# Side-chain replacements in a nanobody against a Bacteroidota DUF4440 domain-containing protein

Target, a DUF4440 domain-containing protein from Bacteroidota: MSSIILNEQKILDIENQLREAMQKSDVGILDQLLHDDLLFVLSDGEVITKEMDLETHRSGNLVLEEITSSIDSVKQIGENVVVTLSSKIKGKMLEQNFEGNFRYLRVWKMFDGQLKVIAGSCVAI

Starting nanobody (VHH): QVQLVESGGGLVQAGGSLRLSCAASGFTGYIIQLAWYRQAPGKEREWVAAIITYFDIKKYADSVKGRFTISRDNAKNTVYLQMNSLKPEDTAVYYCYVLSGGEYWGQGTQVTVSA

This is the structural model for those sequences.
């Protein structure tokens, strides 16, 4: 018997969905994948809410052109899945290109058959 | 209500230094970018330096790279521009810029660098 409610392939798939939604600034998909009470700690130490993150994408002023990610670890803890990953990000802010490398931690939790991010952080590496 | 209050401009001799400050208040959304622009007489406004806050990445125009440093305080409500090794061609009105759901500009502070 598998005691795992969620397999690693499902986590890889949902992380890819999130990555693609971020690259496309697909607010509809992001709204589905992010829990309403999400708190996220950014690289500068700011804590943002789901609505703040959605508005960043909705504005179109920050464009994430390339996100290349590699999963570092996946740990299931009850109904929660903790994921760490490394991402290289290239994008634009207005007329300026930028790039950087980051480690993310995200906590996914199952709600009525749907995985949603409930917490996370991002640090520069 | 949103306010951007700039300070620190003035007259300085070439080779000198100035530190500009911009106190930002009244923002309810996440500040996506903090930046400094400048406009010399008879020229178009140009970008000088920026912080992409989401990733804490700092960017500089080639003309000021190595001489100017953008920074912000721990509360992220004040942005600074440390200007070293100033040249007469740095003479301009310097504008604080904030991107947060919309674009916001300060009133400008004059920097004059004498030969």
């Amino acid at each position: 018997m598998s005691s795992i409610i969620l397999n690693e392939q499902k986590i890889l798939d949902i992380e890819n969905q999130l990555r693609e939604a971020m690259q496309k600034s697909d607010v509809g998909i992001l709204d589905q994948l992010l829990h309403d009470d999400l708190l996220f700690v950014l690289s500068d130490g700011e804590v943002i809410t789901k609505e703040m993150d959605l508005e960043t994408h909705r504005s179109g002023n920050l464009v994430l052109e390339e996100i290349t990610s590699s999963i570092d670890s996946v740990k299931q803890i009850g109904e929660n899945v903790v994921v760490t990953l490394s991402s290289k990000i290239k994008g634009k802010m207005l007329e300026q290109n930028f790039e950087g490398n980051f480690r993310y931690l995200r906590v996914w939790k199952m709600f009525d058959g749907q995985l949603k991010v409930i917490a996370g952080s991002c640090v520069a590496i | 209500q949103v306010q951007l209050v700039e300070s620190g401009g003035g007259l300085v001799q070439a080779g000198g230094s100035l530190r500009l400050s911009c106190a930002a208040s009244g923002f309810t959304g996440y500040i996506i970018q903090l930046a400094w622009y400048r406009q010399a007489p008879g020229k178009e406004r140009e970008w000088v330096a920026a912080i992409i806050t989401y990733f804490d990445i700092k960017k500089y125009a080639d003309s000021v790279k190595g001489r100017f440093t953008i920074s912000r305080d721990n509360a992220k409500n004040t942005v600074y521009l440390q200007m070293n090794s100033l040249k007469p061609e740095d003479t301009a009105v310097y504008y604080c810029y904030v991107l947060s759901g919309g674009e916001y500009w300060g009133q400008g502070t004059q920097v004059t660098v004498s030969a």

The site on the target combines hydrophobic residues, including L42, L62, L64, I89, M93, F98 and F102, with polar ones such as S43, S59, N61 and N97 and the acidic D44, E46 and D53. The binder meets it mainly through CDR1 and CDR2. Numbering is sequential along each chain rather than by an antibody scheme. All structures and effects on binding are computed predictions, not measurements. Each variant is compared with the baseline, the best design up to that point.

## Q33N and S100A

Binder Q33 in CDR1 rests against target M93, while binder S100 in CDR3 has no lasting contact. Once Q33N and S100A are introduced, the predicted interaction strengthens. N33 still meets M93 and A100 stays free of the target, so the contacts do not explain the gain, and neither replacement can take the credit alone. Both enter the baseline.

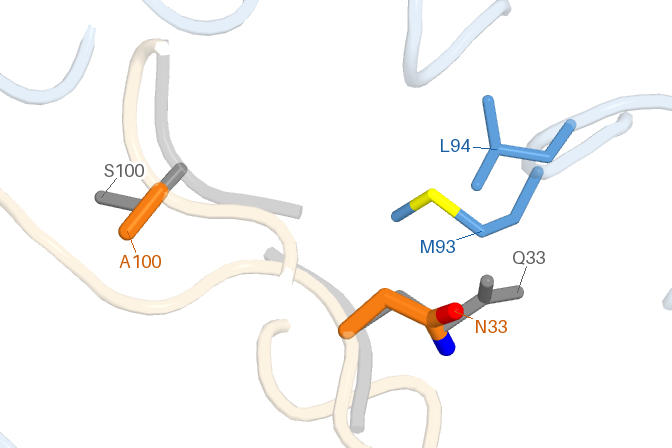
Q33N and S100A near target M93 and L94, with old side chains in gray, new ones in orange and target residues in blue. Here and below, any dashes link polar atoms that lie close in one sampled model; the text follows the consensus of the predictions, so the two can differ.

## T53Y

Binder T53 in CDR2 only grazes target D44. For the T53Y variant, predicted binding is far worse. The tyrosine reaches target L42 and hydrogen-bonds to target E46, but the binder shifts, and its CDR1 loses contacts with target L42, I48 and M93. The ring probably fits only by displacing the binder.

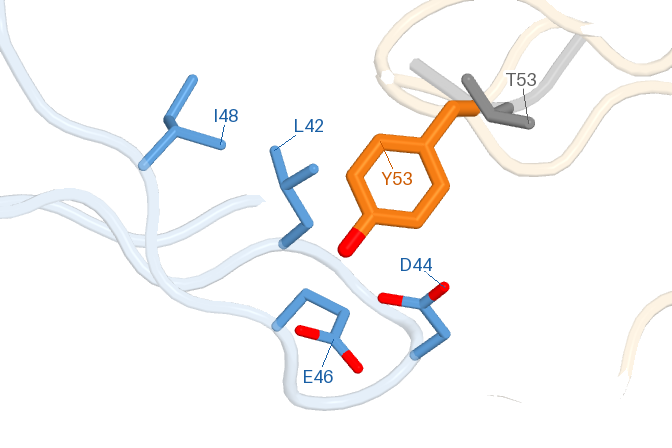
T53Y with target L42, D44, E46 and I48.

## T53E

This replacement puts a carboxylate where binder T53 brushes target D44. Modelled binding deteriorates sharply, and no reliable bound arrangement emerges. Repulsion from target D44 and E46 is plausible, and together with T53Y the result suggests limited room at this position.

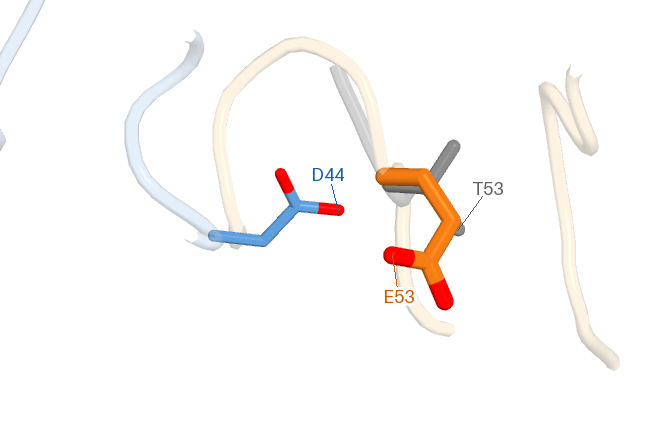
T53E with target D44.

## I32R and D56G

Binder I32 in CDR1 contacts target M93, and binder D56 in CDR2 lies against target S43 and D44. Comparing the double replacement with the baseline gives a large predicted advantage to the baseline. R32 meets target T56 instead, and G56 hardly reaches the loop. New polar links elsewhere, to target S43 and E46, do not compensate. Either replacement could be responsible.

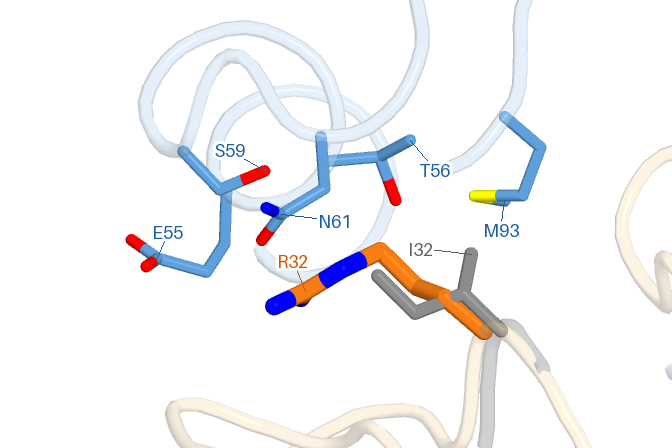
I32R with target E55, T56, S59, N61 and M93.

## I32E

Here glutamate takes the place of binder I32, the neighbor of target M93. Placed in the baseline, I32E shifts predicted binding favorably. E32 hydrogen-bonds to target S59 and N61, and binder Y30 gains contact with target T56. A carboxylate can accept hydrogen bonds from serine and asparagine, which isoleucine cannot, and this may explain the gain. I32E is carried forward.

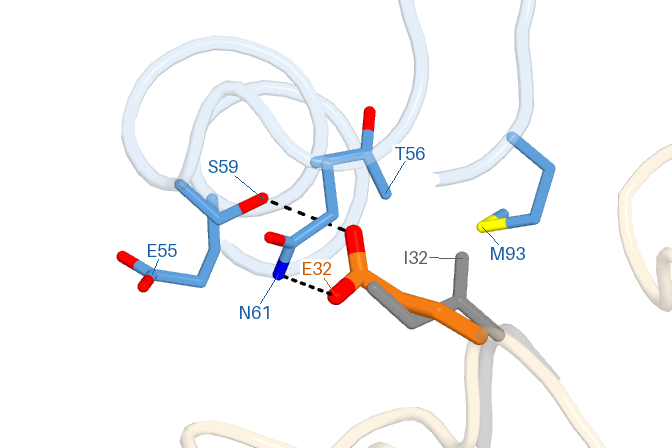
I32E with target E55, T56, S59, N61 and M93.

## D56G

Binder D56, now resting on target D44, is replaced on its own. In the model, D56G renders the binder less sticky toward the target. G56 only skims target S43, binder Y30 loses target E46 and T56, and binder Y54 loses target I48. In this baseline, the aspartate may help to seat the surrounding loops.

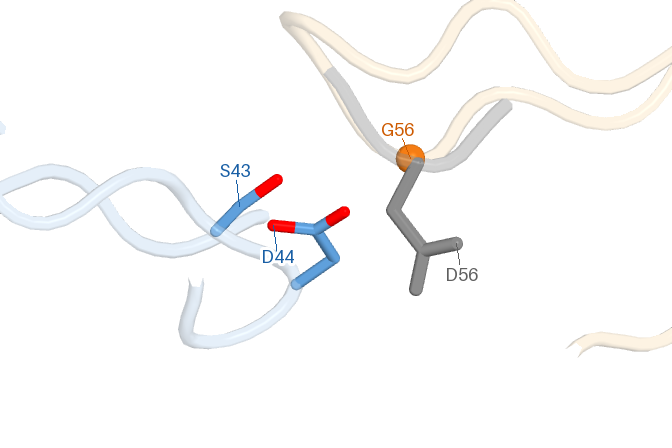
D56G with target S43 and D44.

## F55Y

Binder F55 in CDR2 occupies a hydrophobic pocket formed by target L62, L64, I89, F98 and F102. Once F55Y is introduced, the predicted interaction persists essentially unaltered. Tyrosine touches the same residues, so its ring seems to do the same work while the hydroxyl adds nothing evident. The baseline keeps F55.

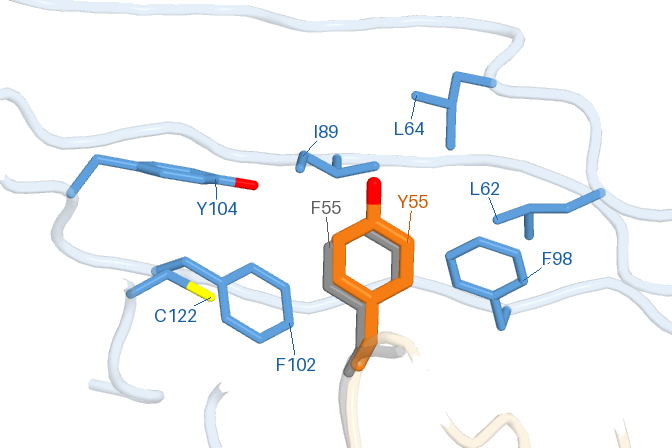
F55Y with target L62, L64, I89, F98 and F102.

## F55L

F55L exchanges the ring in that pocket for a smaller aliphatic side chain. This variant is predicted to bind far worse. L55 keeps target I89, F98 and F102 but no longer reaches target L62 or L64. Hydrophobicity alone appears insufficient when the side chain cannot span the pocket.

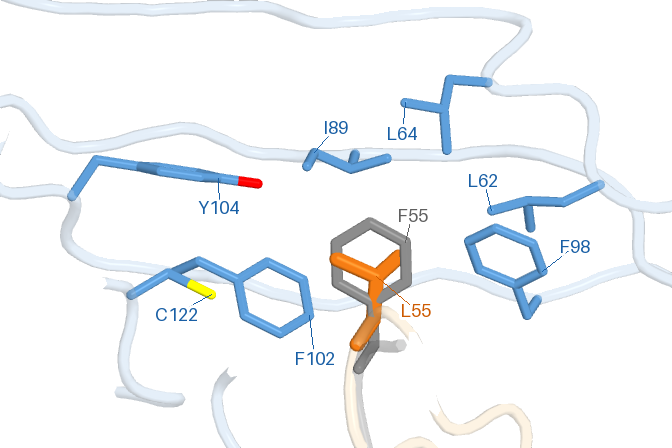
F55L with target L62, L64, I89, F98 and F102.

## F55W

F55W puts a larger ring system in the pocket that binder F55 fills. Predicted binding deteriorates. W55 retains the pocket contacts and adds a hydrogen bond to target Y104, but binder E32 loses its bond to target N61 and binder Y54 leaves target L62. The extra bulk probably unsettles neighboring contacts.

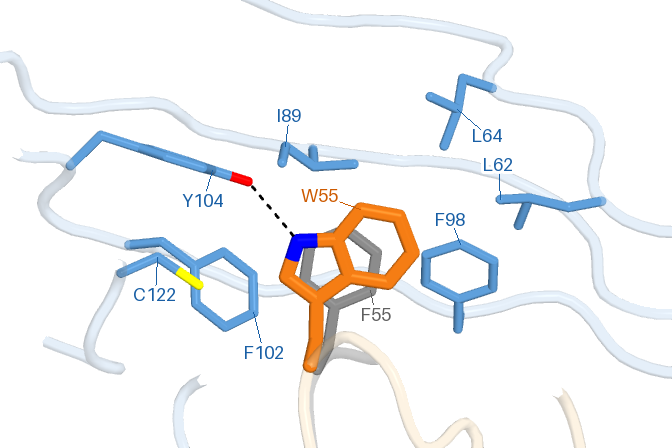
F55W with target L62, L64, I89, F98, F102 and Y104.

## K59I

Binder K59 in CDR2 hydrogen-bonds to the backbone of target N97. Between K59I and the baseline, the predicted advantage goes to the variant. I59 settles against target F98, plausibly extending the hydrophobic cluster around binder F55, which now also reaches target C122. Binder Y54 gains a backbone hydrogen bond with target S43, and binder K76 a salt bridge with target E46. These gains apparently outweigh the loss of binder E32's hydrogen bonds and of binder Y30's contact with target T56. K59I joins the baseline.

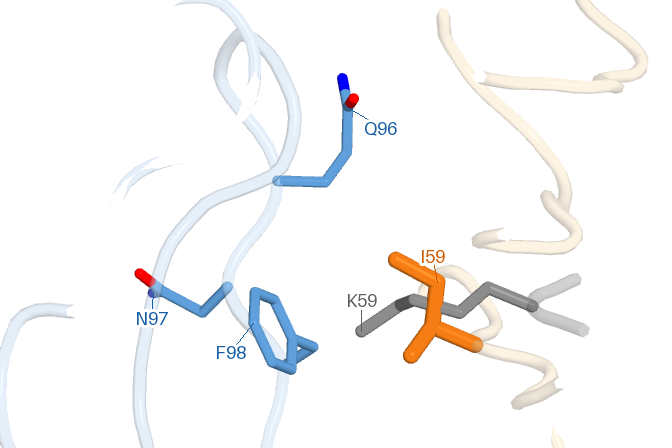
K59I with target Q96, N97 and F98.

## I52R

Binder I52 in CDR2 sits against target M93 and F98. Placed in the baseline, I52R shifts predicted binding strongly for the worse. The binder can no longer be placed with confidence, probably because a long, charged side chain is poorly accommodated against this nonpolar surface.

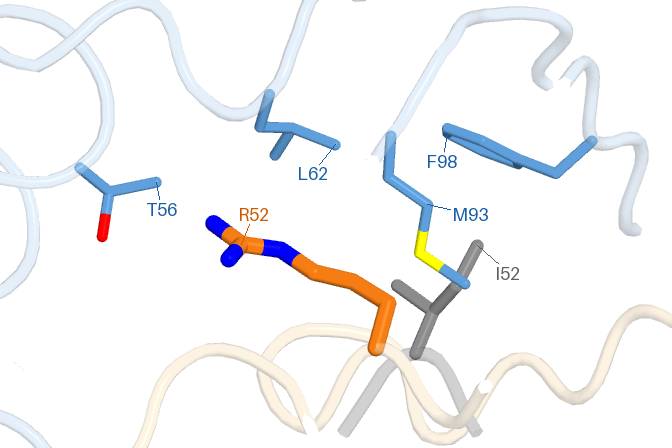
I52R with target T56, L62, M93 and F98.

## Y54N and I59S

Binder Y54 in CDR2 contacts target L42, T56 and L62 and hydrogen-bonds to target D53 and S43, while binder I59 covers target F98. Together, Y54N and I59S render the modelled binder much less sticky. N54 makes only glancing contact, and binder S59 bonds to the backbone of target N97 instead of covering F98. Lost hydrophobic packing is the likely cause, though it cannot be apportioned between the replacements.

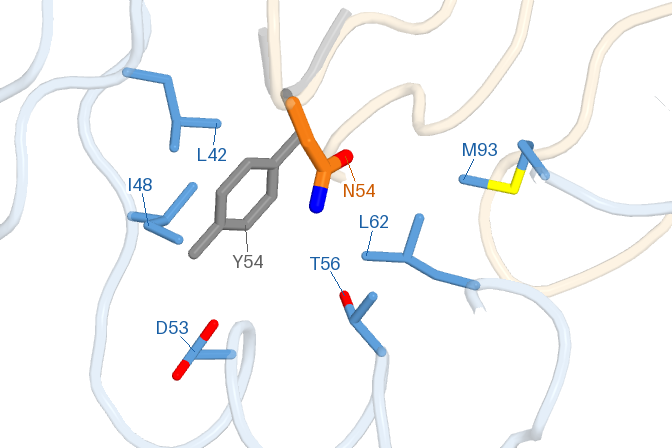
Y54N with target L42, D53, T56 and L62.

## D56G

In the baseline that now carries I59, binder D56 touches target S43 and D44. Once D56G is introduced here, the predicted interaction stays about the same. Glycine again makes little contact, and binder Y30 and Y54 lose target L42. However, binder E32 bonds to target S59 and Y54 to target H57, which may offset the losses. The cost of this replacement thus seems to depend on the surrounding sequence. D56 is retained.

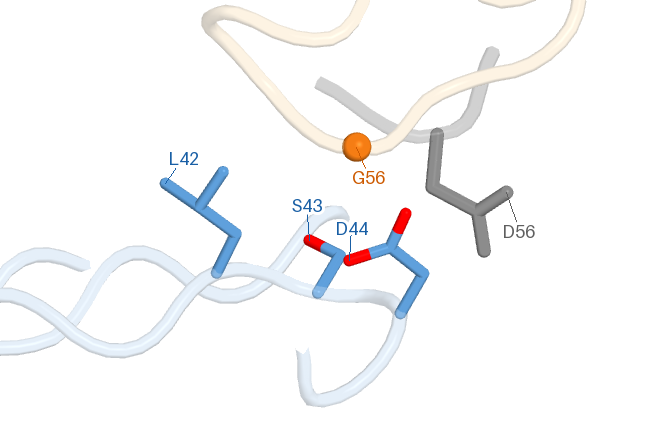
D56G with target L42, S43 and D44.

## T53Y and F55V

Binder T53 lies at the edge of target D44, and binder F55 spans the hydrophobic pocket. With T53Y and F55V, the interface is predicted to bind far worse. Y53 meets target E46, V55 retains only target I89 and F98, and binder Y30 loses target L42 and E46. The earlier T53Y and F55L results suggest that crowding and an underfilled pocket may both contribute.

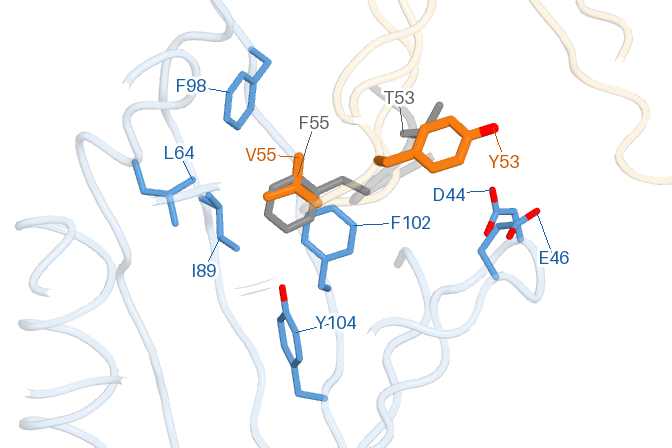
T53Y and F55V with target D44, E46, L64, I89, F98 and F102.

## Y30H and I57Y

Binder Y30 in CDR1 lies across target L42, E46 and I48, and binder I57 in CDR2 contacts target F98 and F102. For this variant, computed binding deteriorates greatly. Y57 adds contacts with target E99 and G100, including a hydrogen bond to the E99 backbone, but H30 scarcely engages, and binder K76 loses links to target D44 and E46. Either the smaller histidine or the bulkier tyrosine could be the cause.

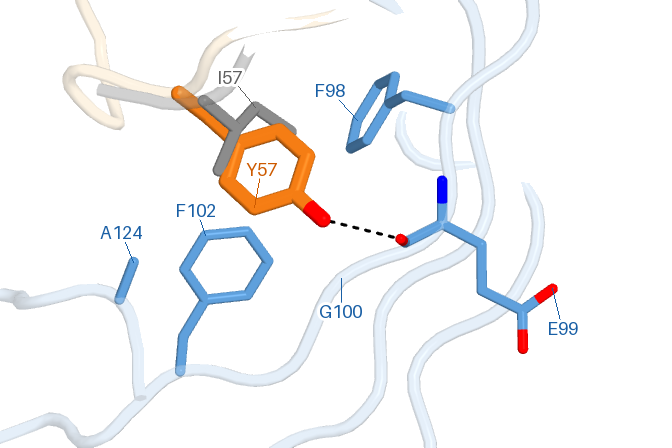
I57Y with target F98, E99, G100 and F102.

## K58P

Binder K58 belongs to CDR2 but has no persistent contact with the target. K58P against the baseline is a predicted tie. Proline makes no lasting contact either, and the backbone apparently tolerates it. The baseline keeps K58.

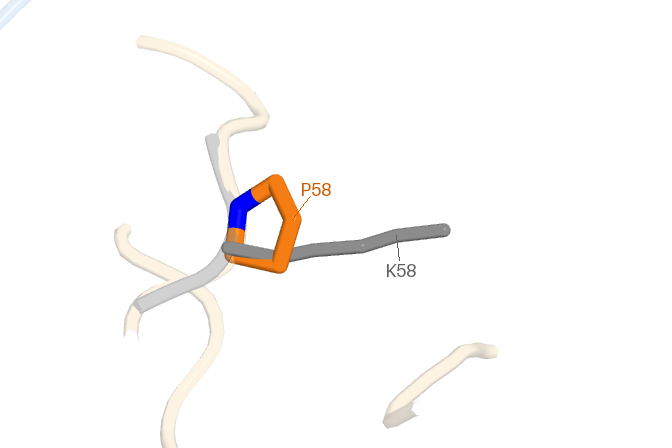
K58P, with no target residue near enough to be drawn.

## F55R

F55R brings a positive charge to the position where binder F55 contacts target L62, L64, I89, F98, F102 and C122. The replacement shifts predicted binding unfavorably. R55 forms a salt bridge with target D53 and a hydrogen bond to target Y104, but of the former partners it keeps only F102. The binder moves, and its Y30 leaves target L42, E46 and I48. The new polar contacts seem to repay only part of the lost packing.

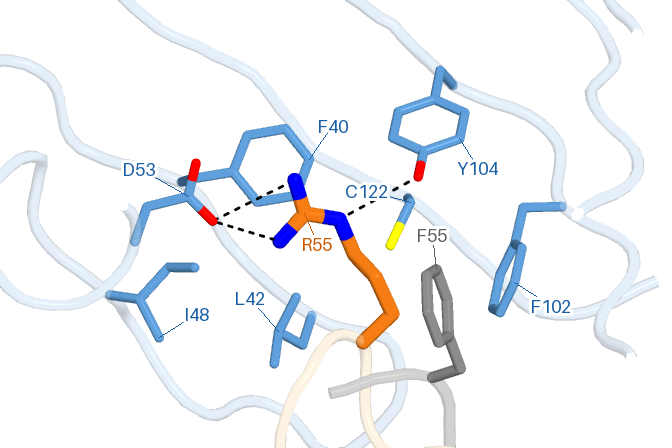
F55R with target F40, D53, F102 and Y104.

## F55K and I57W

Binder F55 fills the pocket, and binder I57 shares its contacts with target F98 and F102. In the model, F55K and I57W render the binder far less sticky. No dependable complex is obtained, so there are no contacts to interpret. A charge in the pocket and a bulky ring beside it are both plausible causes.

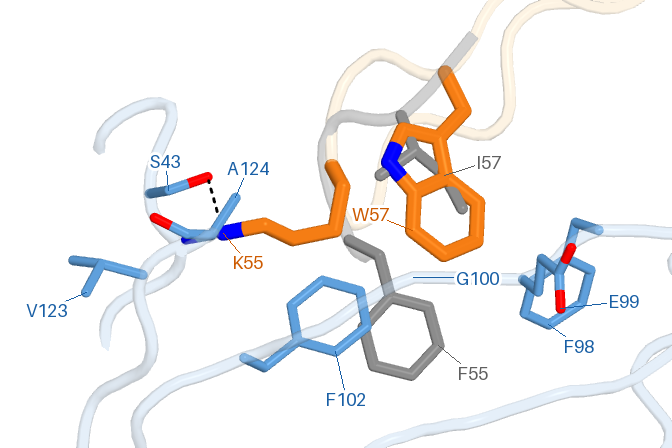
F55K and I57W with target S43, F98, E99, G100 and F102.

## F55Y

F55Y is now made in the baseline carrying I59, where binder F55 also reaches target C122. Once it is introduced, the predicted interaction weakens. Y55 keeps the other pocket contacts but misses C122, and binder Y54 loses its backbone hydrogen bond with target S43. The hydroxyl tolerated earlier may fit less well when the ring is seated more closely.

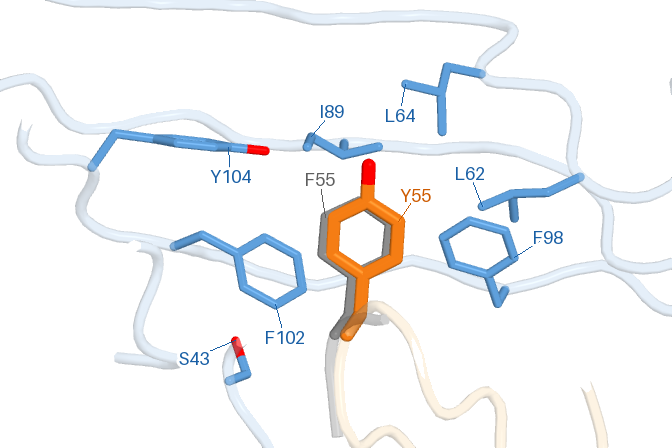
F55Y with target S43, L62, L64, I89, F98 and F102.

## The resulting design

The best design carries I32E, Q33N, K59I and S100A. It is predicted to bind far better than the starting nanobody, and its interface is modelled with confidence.

Final sequence: QVQLVESGGGLVQAGGSLRLSCAASGFTGYIENLAWYRQAPGKEREWVAAIITYFDIKIYADSVKGRFTISRDNAKNTVYLQMNSLKPEDTAVYYCYVLAGGEYWGQGTQVTVSA

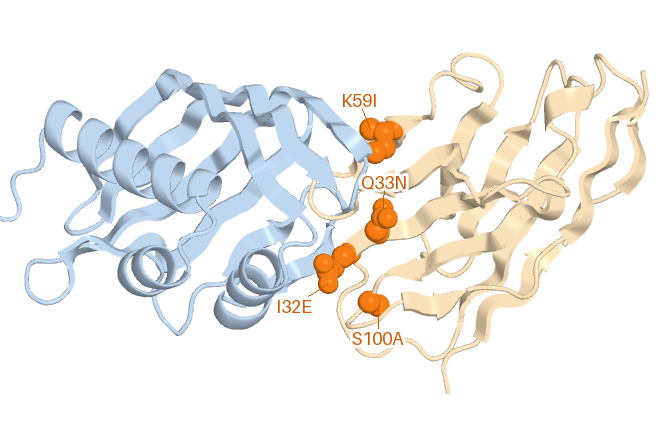
The whole final complex, with the target in pale blue, the binder in pale orange and side chains that differ from the start as orange spheres.

## What the target wants from a binder

The predictions favor a hydrophobic CDR2 centered on phenylalanine at binder position 55, spanning target L62, L64, I89, F98, F102 and C122. Tyrosine at best matches it, while leucine, tryptophan and arginine fall short. Isoleucines at binder positions 52, 57 and 59 surround target F98, with single replacements supporting the choice at 52 and 59. Binder Y30 and Y54 cover the surface around target L42, although each is replaced only alongside another residue.

Around this core, the favored design uses polar side chains. Binder R72 and K76 pair with the acidic patch of target D44 and E46, and aspartate at binder position 56 matches or outperforms glycine. Glutamate at binder position 32 improves predicted binding when introduced, though its hydrogen bonds do not persist in the final complex. Binder N33 and A100 are supported only as a pair.

The predictions disfavor charge at binder positions 52 and 55, a side chain too small for the pocket, and a bulky or acidic residue in place of binder T53. They also suggest that a new hydrogen bond or salt bridge seldom pays for disturbed hydrophobic packing.